The starting design is an antibody Fv modelled against a DUF3567 family protein from Betaproteobacteria, with its heavy-chain loops lying across a helical face and its light chain at one edge. All structures here are computed, and every effect on binding is inferred from computation, not measured.

Target sequence: MNLVYVSPQYQVVEYAGERGGFELINRQLGVGTYLRGEMADKFRRSLSDVFQEEPTEELVDEFLGNFDELMRQPAVFH

Starting design: VH: QVQLQESGPGLVKPSETLSLTCAVSGHSIGIVDFWGWIRQPPGRGLEWIGSIFGREFAFTNPSLKSRATISVDTSKNQFSLKLNSVTAADTAVYYCARAISLISKREYWGQGTLVTVSS VL: DIQLTQSPSFLSASVGDRVTIICRASQGILSSLAWYQQKPGKAPKLLIYAASSLQSGVPSRFSGSGSGTEFTLTISSLQPEDFATYYCQQYYVLPRTFGQGTKVEIK

H: and L: mark the binder's heavy and light chains, and residues without a prefix belong to the target. Numbering runs sequentially along each chain, not by an antibody scheme.

H:I31, H:V32, H:F53 and H:F57, from CDR-H1 and CDR-H2, cover a largely hydrophobic surface that includes F43, V50, F63 and F67. CDR-H3 reaches Q9, Y10 and D68, while CDR-L3 meets E69 and R72. Each new design is compared with the parent, the best design so far.

What happens when L:V93->R puts a positive charge in CDR-L3? The design ranks lower. The valine only grazes E69 and R72, and the arginine does no more. It forms no salt bridge with E69, and bringing its charge near R72 may carry a cost.

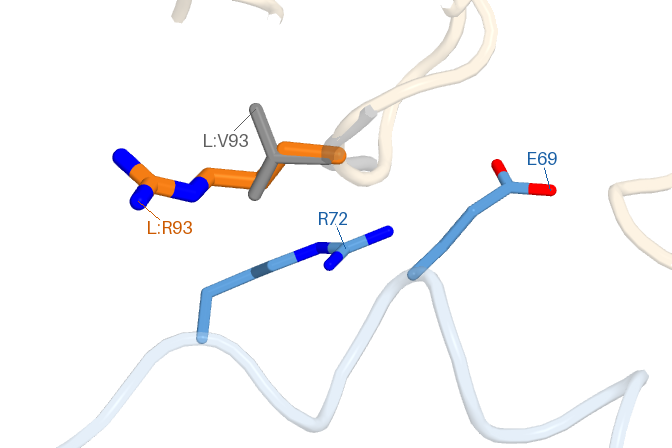
L:V93->R beside E69 and R72, with the old side chain gray, the new one orange and target residues blue. Each close-up shows one of several predicted models, with close polar atoms joined by dashes; the discussion ignores those that don't recur across predictions.

How does H:R106->Y, an aromatic ring in place of a charge in CDR-H3, fare? It brings a large predicted loss. The arginine has no consistent target contact in the parent, and the variant cannot be placed on the target with confidence, so contacts do not explain the result. The arginine might support the loop's shape or complement the acidic surface nearby.

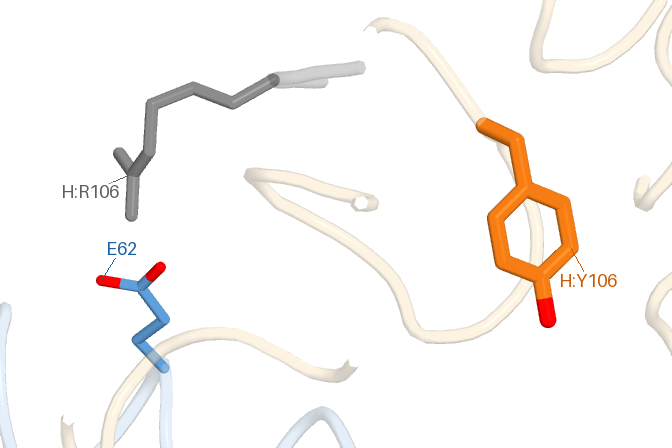
H:R106->Y near E62, with the variant laid onto the parent's pose.

What about two conservative changes, H:I31->V in CDR-H1 and H:I103->L in CDR-H3? The rank is about the same, and the parent stays. The shorter valine keeps V50 but lets go of S46 and F63. The leucine keeps Y10 and trades Q9 for D61 and E62. Both changes may be harmless, or they may offset each other.

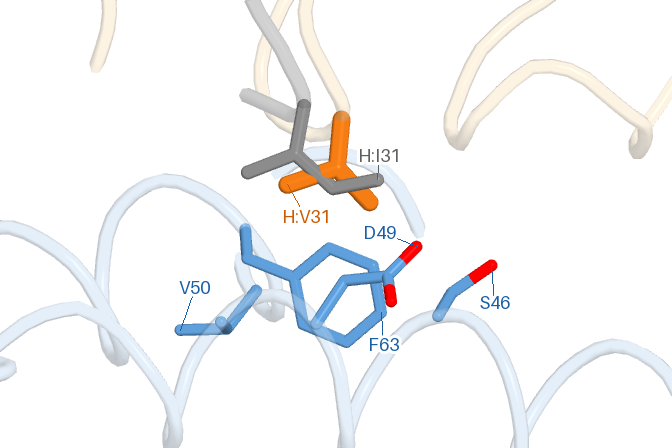
H:I31->V with S46, D49, V50 and F63.

Where do H:F53->Y in CDR-H2 and H:S101->R in CDR-H3 leave the design? It ranks below the parent. H:S101 only brushes G65 and N66, whereas the arginine forms a salt bridge with E62 and hydrogen bonds to N66 and the E62 backbone. H:I103 also picks up G65. At position 53, however, the tyrosine keeps N66 and loses F67. A hydroxyl may suit that hydrophobic spot poorly, though either change could be responsible. Added polar contacts do not guarantee a predicted gain.

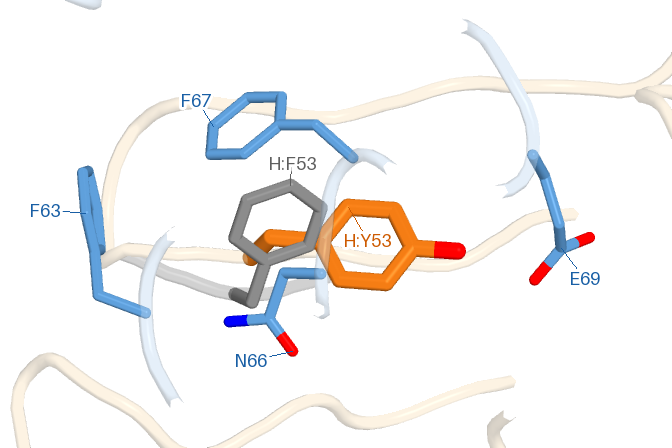
H:F53->Y among F63, N66, F67 and E69.

What follows from L:Y92->Q and L:L94->A, both in CDR-L3? There is no clear predicted change. The tyrosine rests against R72 and makes a backbone hydrogen bond to it, while the glutamine only skims L29, D68 and E69. The alanine stays against E69, as the leucine does, and adds a hydrogen bond between their backbones, which may compensate. Neither change is kept.

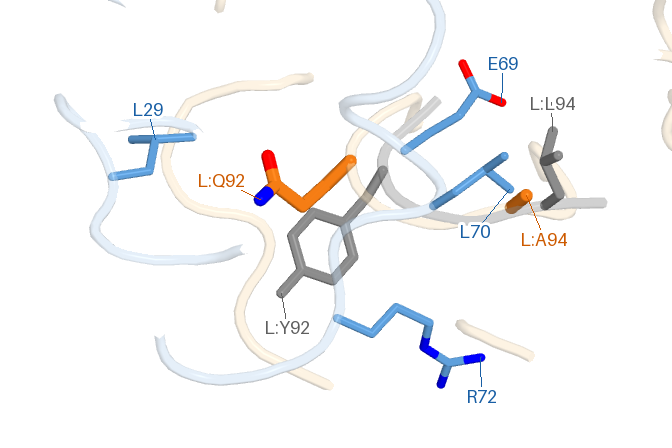
L:Y92->Q and L:L94->A near L29, E69, L70 and R72.

What does H:L102->Y, in the middle of CDR-H3, do? This design ranks higher and becomes the parent. The leucine lies against D68, and the tyrosine holds that contact while extending to L29 in a target loop. The longer, flat side chain plausibly covers this patch more fully than leucine can.

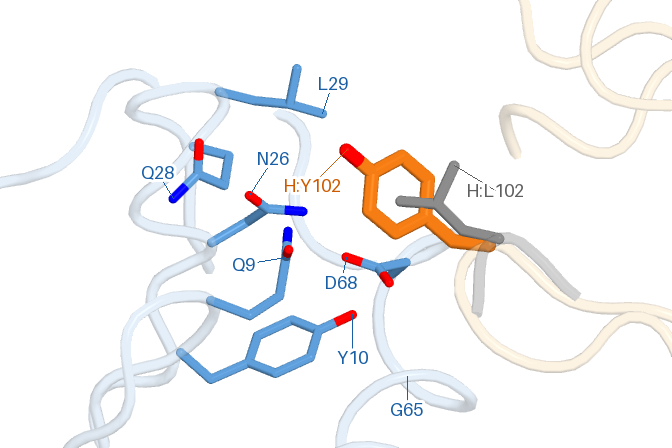
H:L102->Y with L29, D68 and neighboring target residues.

How do H:G54->L in CDR-H2 and H:S104->Y in CDR-H3, both larger side chains, work out? The result is a predicted loss. The glycine hardly meets S46, and the leucine settles onto F63, N66 and F67, but H:I31 comes away from S46, V50 and F63. At position 104, the serine's hydrogen bond and packing with E62 vanish, and the tyrosine finds no lasting partner. H:Y102 and H:I103 do gain contact with E62. The leucine may crowd out H:I31, but the pair leaves the cause open.

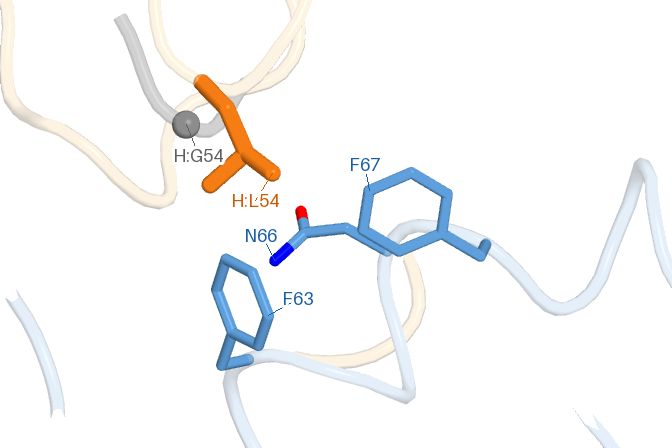
H:G54->L against F63, N66 and F67.

And H:I31->V on its own? It ranks about level with the parent and is not kept. Again the valine retains V50 and gives up S46 and F63. Nearby, H:G54 gains a backbone hydrogen bond to S46, while H:E56 loses one to K42. The extra reach of isoleucine appears dispensable here.

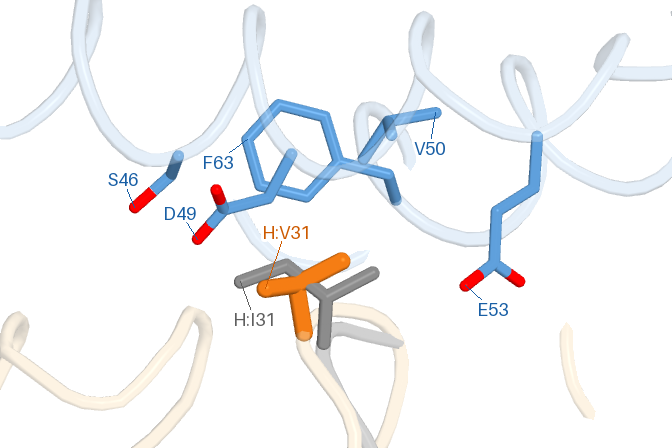
H:I31->V with S46, D49, V50, E53 and F63.

What comes of L:L94->F, an aromatic ring in CDR-L3? A predicted gain makes this the new parent. The leucine touches E69, while the phenylalanine spans both E69 and L70, and H:I103 picks up E62. Reaching the hydrophobic L70 is a likely reason. That fits the earlier alanine, which also stops at E69 and belongs to a design with unchanged rank.

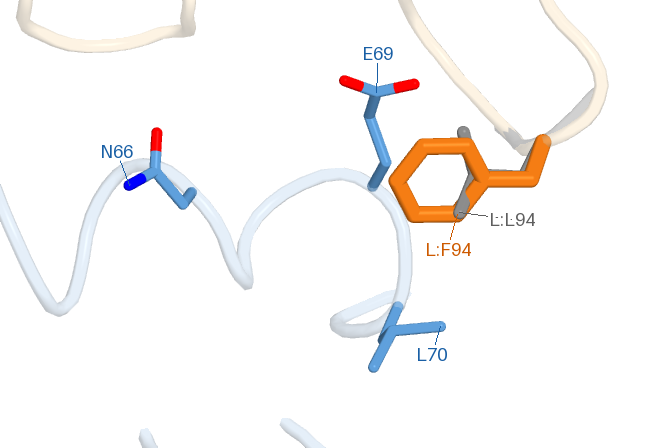
L:L94->F beside N66, E69 and L70.

How does the design respond to H:F34->Y in CDR-H1 with H:S101->D in CDR-H3? It ranks far lower. The tyrosine keeps the phenylalanine's contact with N66 and adds a hydrogen bond to E69. The aspartate, like the serine, hardly engages N66. Elsewhere H:V32 loses L59, H:I103 loses Q9, and a salt bridge between H:R98 and E62 breaks. A negative charge facing a helix that carries D61, E62, D68 and E69 is a plausible cause, although it is not tested alone.

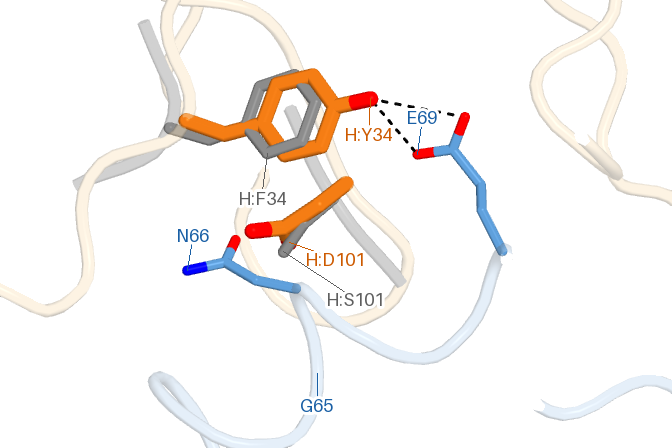
H:F34->Y and H:S101->D near G65, N66 and E69.

What if H:Y102->K in CDR-H3 accompanies L:Y91->D in CDR-L3? The rank barely moves, so the parent stands. The lysine gives up L29 and D68 for glancing contact with Y10 and G65, and H:I103 loses Q9 and G65. Position 91 remains marginal, close to E69 and now R72. The contacts do not explain why these losses are tolerated. Lysine's charge may suit the acidic surroundings, making the ring only one way to use position 102.

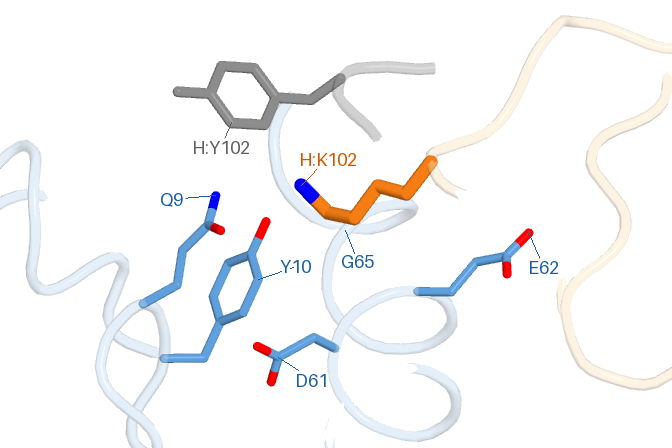
H:Y102->K near Q9, Y10, D61, E62 and G65, with the parent laid onto the new pose.

What is the effect of H:G54->A in CDR-H2 together with H:I103->R in CDR-H3? The pair ranks higher, and both changes carry forward. The alanine keeps the glycine's backbone hydrogen bond to S46 and adds packing on F63 and F67, without displacing H:I31 as happens in the leucine design. The arginine holds Y10, D61 and G65 but drops Q9 and E62. H:R98 and H:S104 also lose E62, while H:S101 gains a hydrogen bond to N66. A methyl group filling a small hydrophobic gap is an attractive explanation, but the arginine's charge could contribute too.

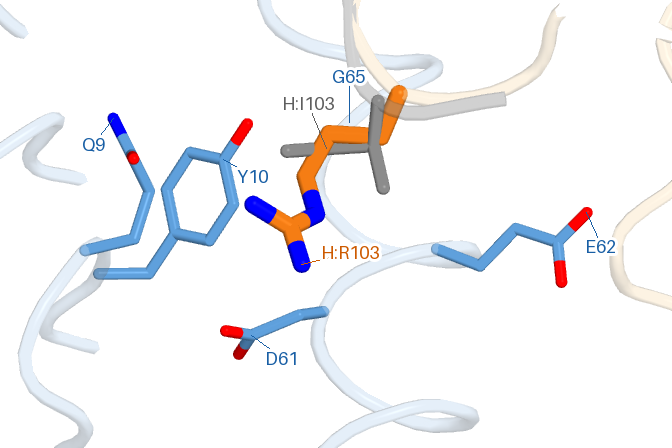
H:I103->R among Q9, Y10, D61, E62 and G65.

How do the neighboring CDR-H2 changes H:E56->F and H:F57->H turn out? The predicted loss is large. In the parent, H:E56 forms a salt bridge with R45 and a backbone hydrogen bond to K42, while H:F57 nestles among M39, K42, F43 and F67. The new phenylalanine at 56 takes over that site, leaving the histidine just brushing K42. H:I31 loses S46 and F63 while gaining D49, and H:A54 loses F67, though H:R98 regains E62. Filling the site from the adjacent position probably distorts the loop, and it also sacrifices the charge pair with R45.

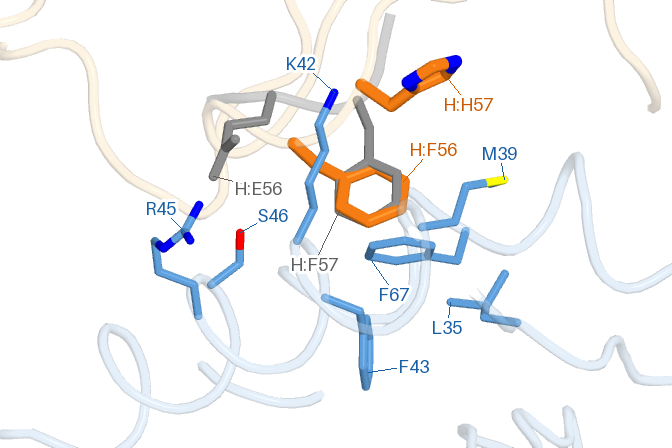
H:E56->F and H:F57->H with M39, K42, F43, R45 and F67.

What happens with H:F34->K in CDR-H1 and H:R103->I, which restores the original CDR-H3 residue? The design ranks above the parent and replaces it. The lysine still lies against N66, and adds a hydrogen bond to its backbone and a salt bridge with E69. The isoleucine recovers Q9 and E62, and H:R98 and H:S104 bond to E62 again. Hydrogen bonds from H:E56 to K42 and from H:S101 to N66 are lost. Lysine seems well matched to this acidic helix, but its share cannot be separated from that of the restored isoleucine.

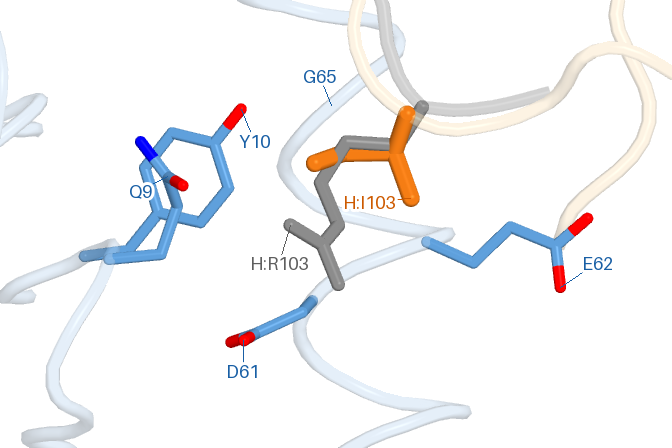
H:R103->I among Q9, Y10, D61, E62 and G65.

What does L:Y91->L in CDR-L3 do? Neither a predicted gain nor a loss emerges, and the tyrosine stays. It only grazes E69, and the leucine is similarly remote from E69 and R72, although H:Y102 picks up G65. As with the earlier aspartate, position 91 seems too peripheral to matter much.

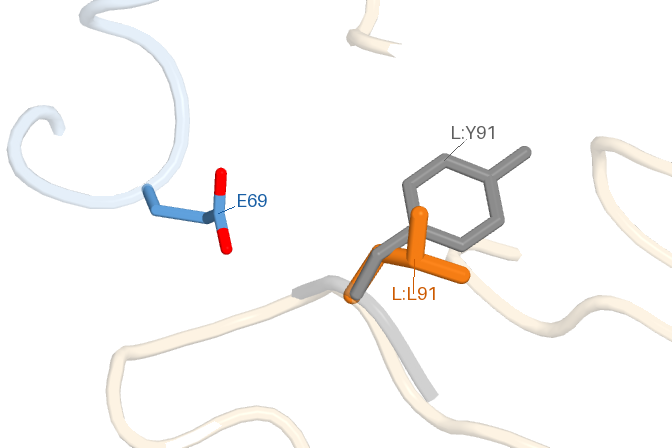
L:Y91->L beside E69.

And L:Y92->I, one position along? The rank is essentially unchanged, so the parent is retained. The isoleucine still rests on R72 but lacks the backbone hydrogen bond, and H:I103 loses Q9. Together with the glutamine design, this suggests that neither the ring nor that bond is essential.

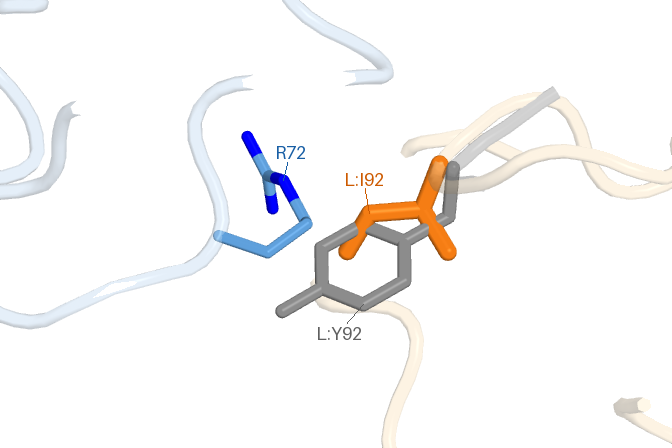
L:Y92->I beside R72.

The best design overall carries H:F34->K, H:G54->A, H:L102->Y and L:L94->F, with position 103 back at isoleucine. It ranks far higher than the start, and its interface is predicted with confidence.

Final design: VH: QVQLQESGPGLVKPSETLSLTCAVSGHSIGIVDKWGWIRQPPGRGLEWIGSIFAREFAFTNPSLKSRATISVDTSKNQFSLKLNSVTAADTAVYYCARAISYISKREYWGQGTLVTVSS VL: DIQLTQSPSFLSASVGDRVTIICRASQGILSSLAWYQQKPGKAPKLLIYAASSLQSGVPSRFSGSGSGTEFTLTISSLQPEDFATYYCQQYYVFPRTFGQGTKVEIK

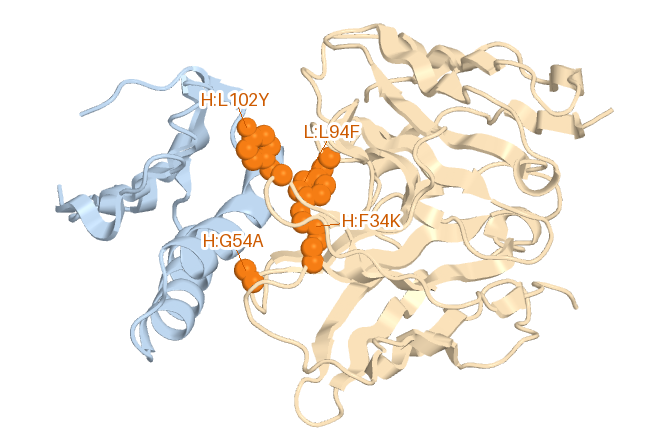
The final complex, with the target pale blue, the binder pale orange and side chains that differ from the start as orange spheres.

Against this target, the predictions favor hydrophobic cover for the helical face around F43, F63 and F67. In the best design it comes from H:F53 and H:F57, the small H:A54, and aliphatic residues at H:31 and H:32. Aromatic rings at the edges, H:Y102 reaching L29 and L:F94 reaching L70, give the only predicted gains traceable to single changes. H:I103 covers the patch around Y10.

The predictions also favor complementary charges around that core. H:K34 and L:R96 pair with E69, H:R98 and H:R106 with E62, H:R55 with D49, and H:E56 with R45, while the small, polar H:S104 hydrogen bonds to E62. L:91 and L:92 appear tolerant of varied side chains.

The clearest changes to avoid are tyrosine at H:106 and arginine at L:93. With less certainty, because they come in pairs, the predictions also disfavor tyrosine at H:53, bulk at H:54 and H:104, a charged residue at H:101, and moving the CDR-H2 phenylalanine from H:57 to H:56.